Designing an antibody Fv against Bacteroidales thioredoxin

The starting design is an antibody Fv that sits over the active-site region of thioredoxin from Bacteroidales, touching it with both chains. Every structure and every effect on binding here is computed, not measured.

Target: MEKFEEFINSETPVLVDYFAAWCGPCKMMHPILDELKERLGDKVRILKIDVDVPANRQSVYAYQIQSVPTLMLFKKGRMLWRQSGVVRVPRLEEIIKPYLAS

Starting design: VH: EVQLVESGGGLVQPGGSLRLSCAASGFTVRDSHMHWVRQAPGKGLEWVGWINALEDITDYADSVKGRFTISADTSKNTAYLQMNSLRAEDTAVYYCARFFAGVTYWGQGTLVTVSS VL: DIQMTQSPSSLSASVGDRVTITCRASQDIKKYLAWYQQKPGKAPKLLIYSADDLQSGVPSRFSGSGSGTDFTLTISSLQPEDFATYYCQQFYSSRLTFGQGTKVEIK

Folding the sequences together gives this model.
Amino acid sequence: MEKFEEFINSETPVLVDYFAAWCGPCKMMHPILDELKERLGDKVRILKIDVDVPANRQSVYAYQIQSVPTLMLFKKGRMLWRQSGVVRVPRLEEIIKPYLAS
Amino acid sequence: EVQLVESGGGLVQPGGSLRLSCAASGFTVRDSHMHWVRQAPGKGLEWVGWINALEDITDYADSVKGRFTISADTSKNTAYLQMNSLRAEDTAVYYCARFFAGVTYWGQGTLVTVSS
Amino acid sequence: DIQMTQSPSSLSASVGDRVTITCRASQDIKKYLAWYQQKPGKAPKLLIYSADDLQSGVPSRFSGSGSGTDFTLTISSLQPEDFATYYCQQFYSSRLTFGQGTKVEIK
């Protein structure tokens, strides 16, 4: 089983952040994701995917990632939401909250 | 099928201006980092700059900063390079390009000649 | 900005020779380096991505190695169609930079 597949099959919601080292807007996502993790703790998992690492090419291709940053939300292997560009904490919390375990 | 087609090259006098276009098909310019790369006759490749239209952010090589402006019209899926205060050393073939995740697309290039 | 220095600037070799081109970055760029081939009048063609990942359709005589600051492109047995100019390019920084190029001439 591929490492990516293992993460997205989680019972806990997984927020995936596709990024690149050369991507300025992607750097803005770092503190945003840190704050989100601080607020939600173990209720969310964050997975960062470098699109320029060859081992990640399969997921980049499978989900047709054509821009960075690109954010995706998974739970139990299902993609629940996707958006390109920088997304701030209030919006991310709004997106994630319906899928949090009681 | 992905295509990039540059146009707008030609002969211009020093101090003049010229606008290059890069019409894209097969992918969305809005969602891409679009690059301009130039090559002076008999010389190597030089990165000129890029635009991320979604975040409205640009960056430029020091050699052209303040003189060149990159923009995009997402409704036409086209990127532009506005070149002002042109100098003889700006004479080059100008390529537009998209680099992403081990995939590169280049246009055929358009020649800009800056000469009296 | 990250400077990329290629060596040699040019070389001549015979068909069947092993050819080695080096590229040095002015700072650690991990493996964020690409190798391109360019023939006269054509746009550059990507050969190697991320230092050592050979692109689909590129002959296996081409290989890349290195990480950090020192990188190598190798052609194991030079063919007549390999005469071209070769460029390295870093994509560690958003401000992309190319090496000055290496012209390979076939004797």
């Amino acid at each position: 089983m591929e490492k990516f597949e293992e993460f997205i099959n989680s019972e806990t919601p997984v927020l995936v952040d596709y990024f690149a080292a050369w991507c300025g807007p992607c750097k803005m996502m770092h503190p945003i994701l840190d704050e989100l993790k601080e607020r939600l703790g173990d209720k969310v998992r964050i997975l960062k995917i470098d699109v320029d690492v060859p081992a990640n090419r399969q997921s980049v291709y499978a989900y047709q990632i054509q821009s960075v940053p690109t954010l995706m939300l998974f739970k139990k292997g299902r993609m629940l939401w996707r958006q390109s560009g920088v997304v701030r904490v209030p919006r991310l919390e709004e997106i994630i909250k319906p899928y949090l375990a009681s | 099928e992905v295509q990039l087609v540059e146009s707008g090259g030609g002969l211009v006098q020093p101090g003049g201006s010229l606008r290059l276009s890069c019409a894209a098909s097969g992918f969305t310019v809005r969602d891409s980092h679009m690059h301009w790369v130039r090559q002076a006759p008999g010389k190597g490749l030089e990165w000129v700059g890029w635009i991320n239209a979604l975040e409205d952010i640009t960056d430029y090589a020091d050699s052209v900063k303040g003189r060149f402006t990159i923009s995009a019209d997402t409704s036409k899926n086209t990127a532009y390079l506005q070149m002002n205060s042109l100098r003889a050393e700006d004479t080059a073939v100008y390529y537009c390009a998209r680099f992403f995740a081990g995939v590169t697309y280049w246009g055929q290039g358009t020649l800009v000649t800056v000469s009296s | 900005d990250i400077q990329m220095t290629q060596s040699p600037s040019s070389l001549s070799a015979s068909v069947g020779d092993r050819v080695t081109i080096t590229c040095r970055a002015s700072q650690d760029i991990k493996k964020y380096l690409a190798w391109y081939q360019q023939k006269p009048g054509k746009a550059p063609k990507l050969l190697i991505y991320s230092a050592d990942d050979l692109q689909s359709g590129v002959p296996s005589r081409f290989s890349g190695s290195g990480s950090g600051t020192d990188f190598t492109l190798t052609i194991s047995s030079l063919q007549p169609e390999d005469f071209a100019t070769y460029y390295c390019q870093q994509f560690y920084s958003s401000r992309l930079t190319f090496g000055q190029g290496t012209k390979v001439e076939i004797k």

Numbering is sequential along each chain, not by an antibody scheme. Binder residues are always marked heavy or light, and unmarked residues are the target's.

At the centre is the target's W22, surrounded by heavy H33, heavy F100, light F91 and light S94. To one side, CDR-H2 lies across P25, S84 and V86. To the other, light Y32, light Y49 and light S50 hydrogen-bond to the acidic loop carrying D50 and D52, and light D53 pairs with R57. Each candidate is made from the best design so far, which I call the baseline.

1. The swap is heavy F99→L in CDR-H3, where the phenylalanine only grazes W22. The change seems to hurt predicted binding badly, and it is dropped. The binder can no longer be placed reliably, so there are no new contacts to read. I suspect the ring supports the shape of CDR-H3, since it does so little with the target directly.

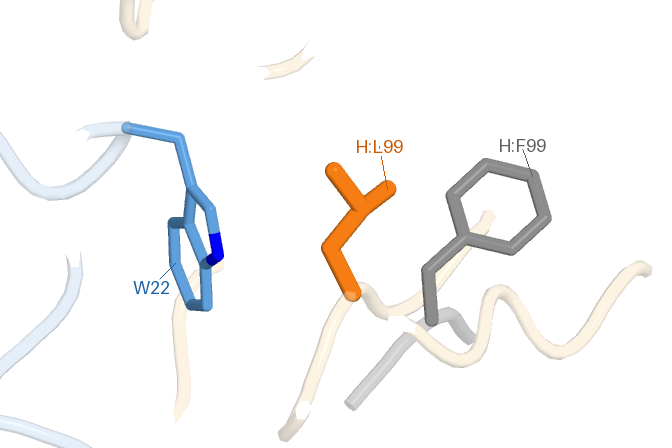
Heavy F99→L beside target W22, with the old side chain gray, the new one orange and the target blue. Here and below, any dashes link polar atoms that lie close in one sampled model; the discussion ignores those that don't recur across predictions.

2. Heavy N52→Y replaces a CDR-H2 asparagine that just reaches P25 and V68. If it is introduced, binding is predicted to improve, and this becomes the baseline. The tyrosine rests against P25, and heavy H33 now meets that proline too. Aromatic rings sit well against proline, so the larger side chain probably fills space the asparagine leaves open.

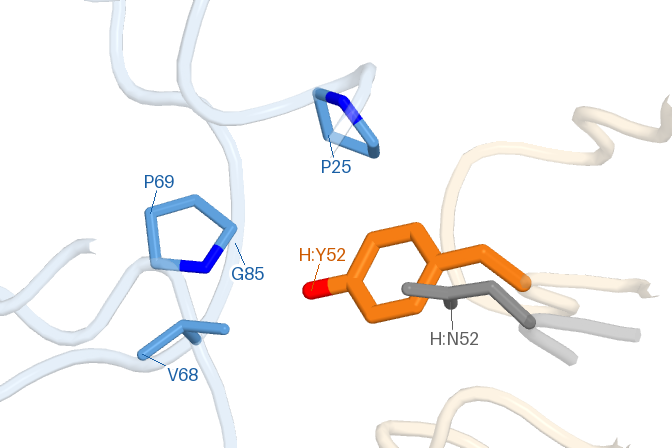
Heavy N52→Y with target P25, V68, P69 and G85.

3. This candidate combines heavy H33→R and light D53→N. The CDR-H1 histidine lies against W22 and P25, and the CDR-L2 aspartate makes the salt bridge to R57. With both swaps engineered in, the target is expected to find the binder a far looser partner, and neither is kept. No dependable arrangement of the complex emerges. A long, charged arginine may fit poorly between two nonpolar rings, but the aspartate's charge goes at the same time.

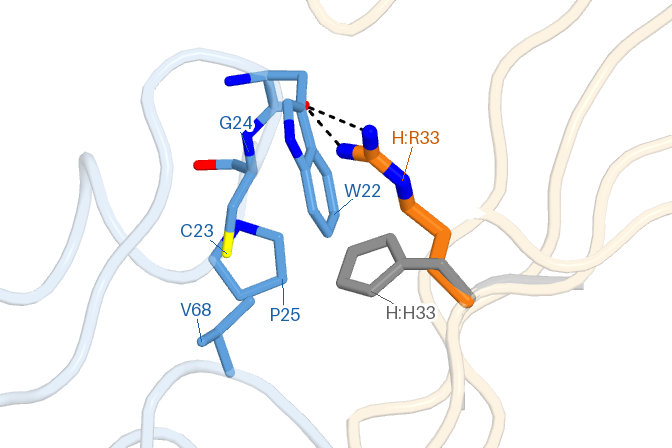
Heavy H33→R with target W22, C23, G24, P25 and V68.

4. Heavy E55→A comes with light D53→T. The CDR-H2 glutamate leans on V86 and hydrogen-bonds to its backbone, while the aspartate pairs with R57. I'd call the pair neutral for predicted binding, and the baseline stands. The alanine makes no lasting contact, and the threonine only brushes P54. Heavy L54 leaves S84 and light Y49 loses its hydrogen bond to D52, but light Y49 reaches R57 and heavy D31 bonds to S67. Those gains may offset the losses. The salt bridge looks dispensable, which casts suspicion on the arginine in candidate 3.

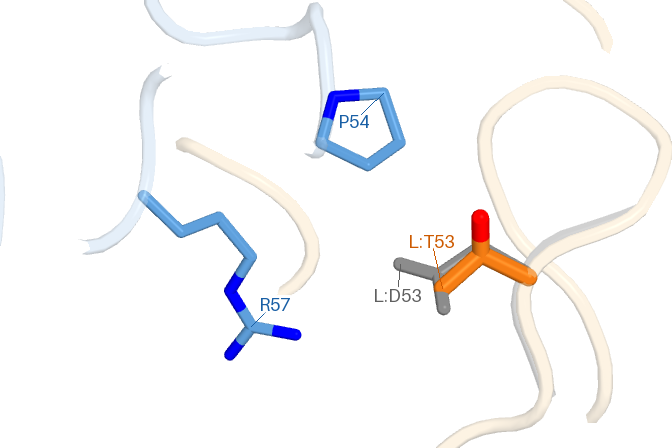
Light D53→T with target P54 and R57.

5. Heavy H33→Q and heavy Y52→I replace the two rings that meet P25, the histidine also touching W22. Next to the baseline, this variant is predicted to bind far worse, and it is dropped. The glutamine still touches W22 but not P25, and the isoleucine keeps P25. Heavy I57 also comes off that proline, and heavy E55 no longer leans on V86. Flat rings probably seat this region better, though I can't divide the blame between the swaps.

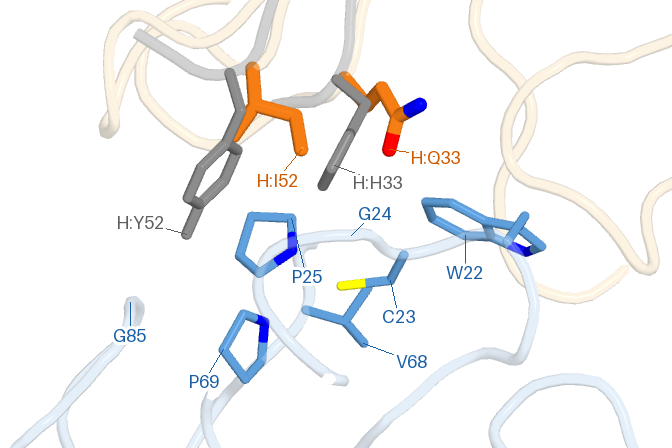
Heavy H33→Q and heavy Y52→I with target W22, C23, G24, P25, V68, P69 and G85.

6. Heavy F100→K changes the CDR-H3 residue lying among W22, V51, I65, Q66, S67 and V68. Carrying it, the binder forms a weaker modelled interaction than the baseline, so the phenylalanine stays. The lysine trades that packing for a hydrogen bond to Q66. Heavy H33 picks up C23 and the V68 backbone, and heavy F99 settles against W22, without making up the difference. The likely cost is putting a charge where a ring fills a largely hydrophobic pocket.

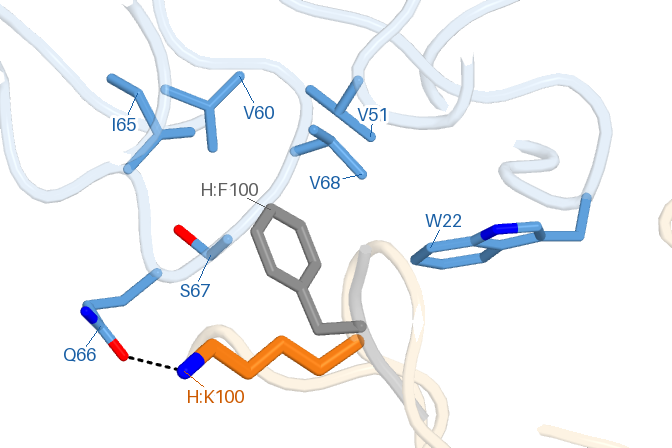
Heavy F100→K with target W22, V51, V60, I65, Q66, S67 and V68.

7. Heavy I57→M in CDR-H2 is paired with light F91→H in CDR-L3. The isoleucine touches P25, and the phenylalanine touches W22 and D52. The change seems to help predicted binding, and both swaps join heavy Y52 in the baseline. The methionine stretches across G24, P25 and M28, while the histidine keeps D52 and gives up W22. A flexible, unbranched side chain may follow the target helix better, and a polar ring may suit the aspartate, but neither swap is tested alone.

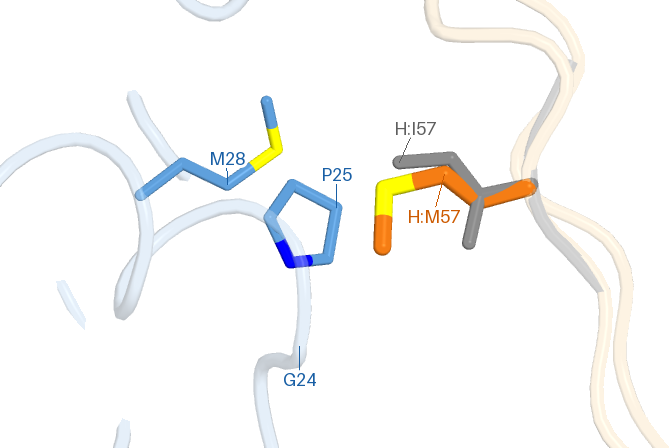
Heavy I57→M with target G24, P25 and M28.

8. Here the swaps are heavy D31→T in CDR-H1 and light Y32→K in CDR-L1. The aspartate touches and hydrogen-bonds to S84, and its backbone bonds to S67. The tyrosine covers A21, D50 and D52, bonding to D50. If both are introduced, binding is expected to stay about the same, and neither is kept. The threonine only skims the serines, and heavy M57 loses M28. However, the lysine forms a salt bridge with D50 and light H91 bonds to D52, so new polar contacts plausibly balance what is lost.

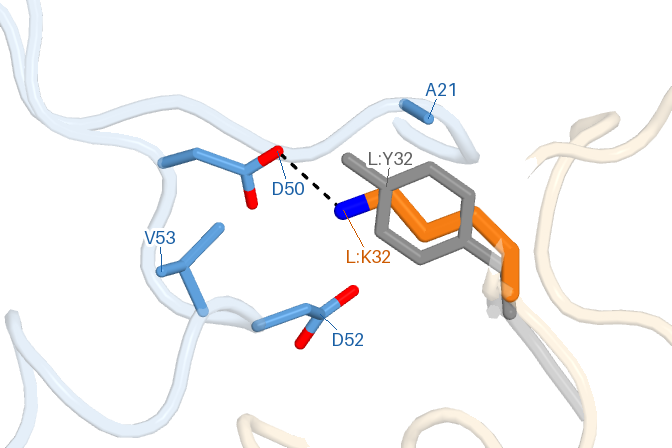
Light Y32→K with target A21, D50, D52 and V53.

9. Light S93→V alters a CDR-L3 serine at the fringe of W22. With it engineered in, the target is predicted to find the binder an essentially unchanged partner, and the baseline stands. The valine is just as marginal to W22, so its hydrophobic surface probably has little to bury against. Heavy L54 loses S84 and heavy F100 loses W22, at no evident cost.

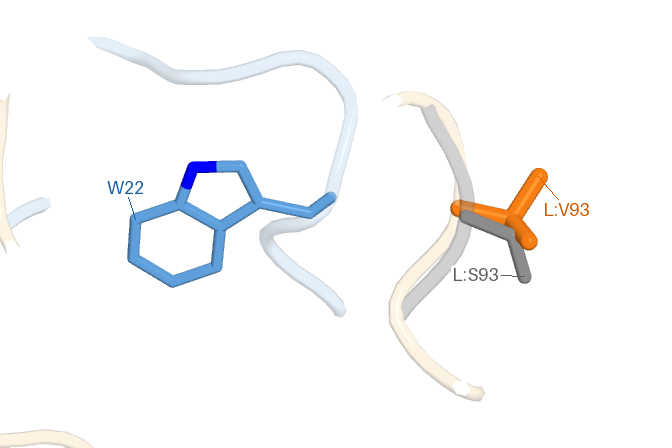
Light S93→V with target W22.

10. Light Y92→F and light S93→G change CDR-L3 neighbours that both graze W22, the tyrosine also grazing A21. I'd call them neutral for computed binding, and they are not carried forward. Light F92 makes a backbone-to-backbone hydrogen bond with W22, the glycine stays peripheral, and heavy F100 loses W22. The new bond uses no side chain, so it may reflect a small shift of the loop.

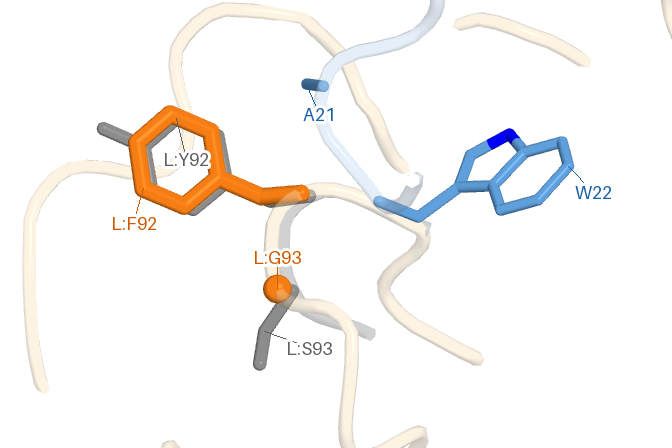
Light Y92→F and light S93→G with target A21 and W22.

11. Light S93→Y puts a large ring where the serine just reaches W22. Next to the baseline, the variant is predicted to bind about equally well, so the serine stays. Even tyrosine hardly engages W22, suggesting that this position points mostly away from the target. Light Y92 gains the backbone bond to W22, while heavy M57 loses M28 and heavy F100 loses W22.

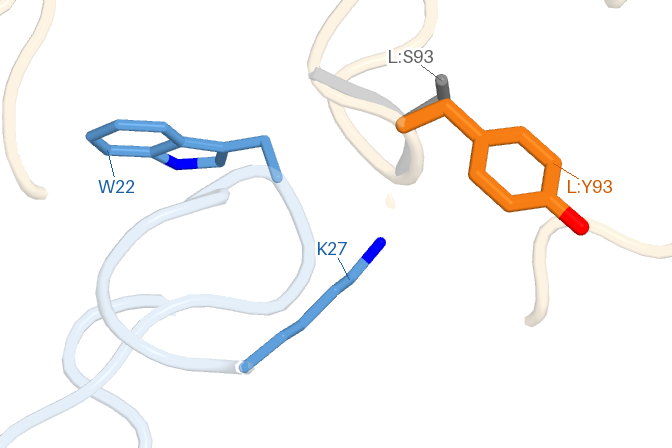
Light S93→Y with target W22 and K27.

12. Heavy L54→Y comes with light S93→L. The CDR-H2 leucine rests on S84, and the serine brushes W22. Carrying both, the binder forms a far weaker modelled interaction than the baseline, and they are dropped. The tyrosine lies on G85 and V86 and hydrogen-bonds to Q83 and the V86 backbone, while light L93 stays marginal. Meanwhile heavy E55 loses its own bond to V86, and heavy D31 loses its bonds to S67 and S84. Given how tolerant light 93 is otherwise, I suspect the bulky tyrosine makes its contacts by displacing its neighbours.

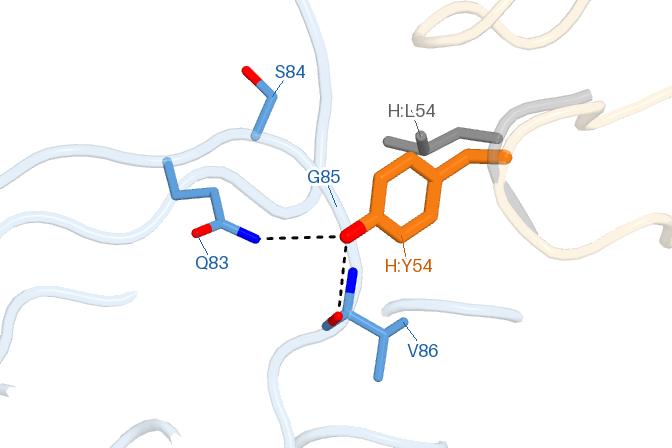
Heavy L54→Y with target Q83, S84, G85 and V86.

13. Light S93→G, now on its own, removes the side chain that skims W22. The change seems to do nothing much to predicted binding, and the baseline stands. The glycine remains peripheral, light Y92 gains the backbone bond to W22, and heavy F100 loses W22. This repeats the exchange in candidate 10, which evidently does not need phenylalanine at light 92.

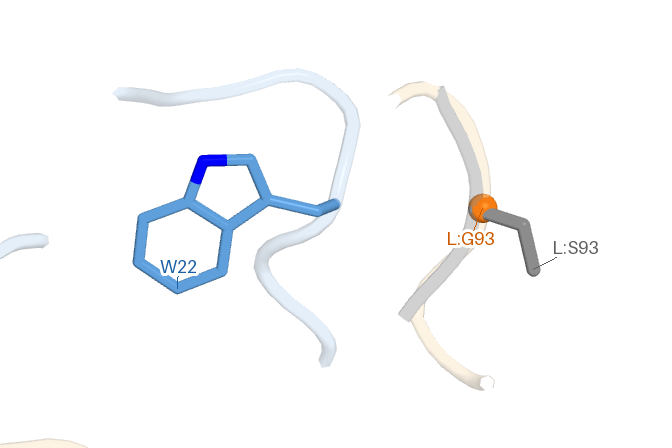
Light S93→G with target W22.

14. Light S93→D places a negative charge at the same edge of W22. If it is introduced, binding is predicted to stay about the same, and it is not kept. The aspartate only grazes W22 and K27. It forms no steady salt bridge with that lysine, perhaps because both remain exposed to water.

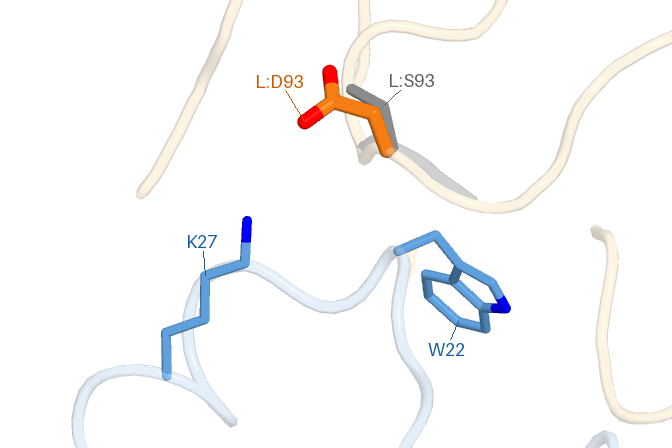
Light S93→D with target W22 and K27.

15. Heavy R98→G is paired with light Y32→R. The arginine at the base of CDR-H3 hydrogen-bonds to the Q66 backbone, and the tyrosine covers A21, D50 and D52, bonding to D50. With both engineered in, the target is expected to find the binder a looser partner, and the baseline stands. The glycine holds no contact, light R32 forms a salt bridge with D50, and heavy H33 picks up C23. Since candidate 8 tolerates a positive charge at light 32, I lean toward the glycine as the cause, through the lost bond or a floppier loop, though it is not isolated.

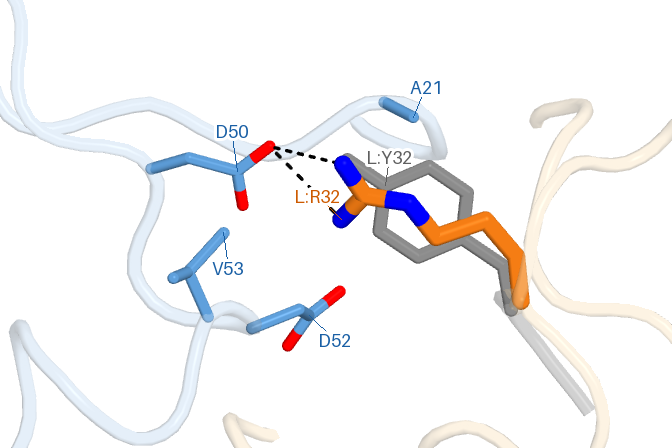
Light Y32→R with target A21, D50, D52 and V53.

16. Light S94→G removes a CDR-L3 side chain that lies against W22. I'd call it neutral for predicted binding, and the serine stays. The glycine scarcely reaches W22, and heavy M57 loses M28. Presumably so small a side chain adds little to the enclosure of the tryptophan.

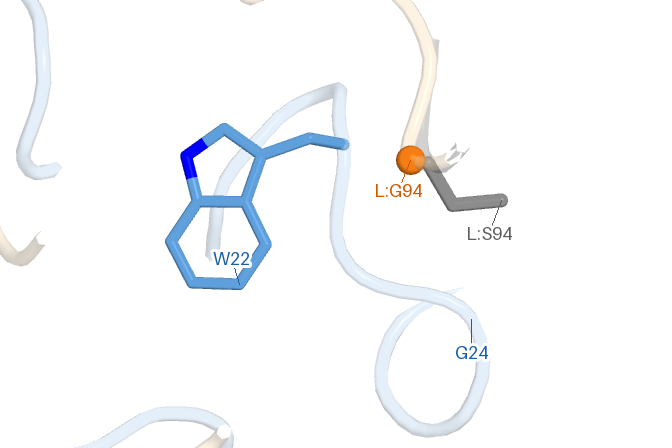
Light S94→G with target W22 and G24.

The best design overall is candidate 7, carrying heavy N52→Y, heavy I57→M and light F91→H. It is predicted to bind far better than the start, and its interface is modelled with confidence.

Final design: VH: EVQLVESGGGLVQPGGSLRLSCAASGFTVRDSHMHWVRQAPGKGLEWVGWIYALEDMTDYADSVKGRFTISADTSKNTAYLQMNSLRAEDTAVYYCARFFAGVTYWGQGTLVTVSS VL: DIQMTQSPSSLSASVGDRVTITCRASQDIKKYLAWYQQKPGKAPKLLIYSADDLQSGVPSRFSGSGSGTDFTLTISSLQPEDFATYYCQQHYSSRLTFGQGTKVEIK

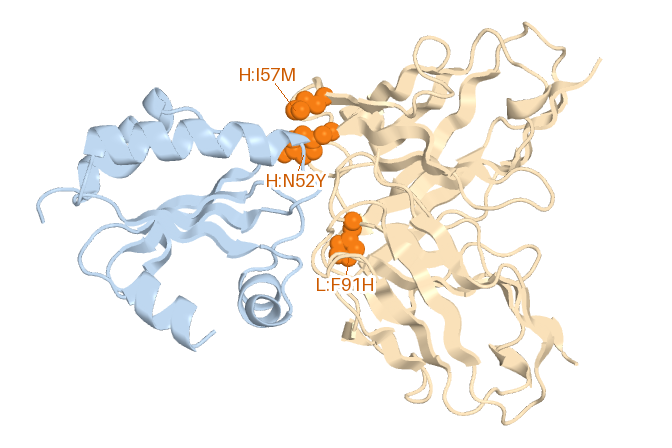
The whole final complex, with the target pale blue, the binder pale orange and the side chains that differ from the start as orange spheres.

Against this thioredoxin, the predictions favor aromatic and nonpolar side chains around W22 and P25. They prefer phenylalanine to lysine at heavy 100, in the pocket by V51, I65 and V68, and tyrosine to asparagine at heavy 52, against P25. Heavy F99 is worth keeping despite its slight contact. On the evidence of paired swaps only, they also favor histidine at heavy 33, leucine at heavy 54, arginine at heavy 98 for the Q66 backbone, and methionine at heavy 57 together with histidine at light 91.

The rim is more forgiving. Light 93 accepts small, bulky or acidic residues without predicted gain, and light 94 can lose its side chain. In the pairs tried, light 32 can meet D50 with tyrosine or lysine, and heavy D31, heavy E55 and light D53 are replaceable. The predictions argue against putting charge into the hydrophobic centre, removing its rings or, probably, crowding the target's S84 to V86 stretch, where new contacts can come at the expense of existing hydrogen bonds.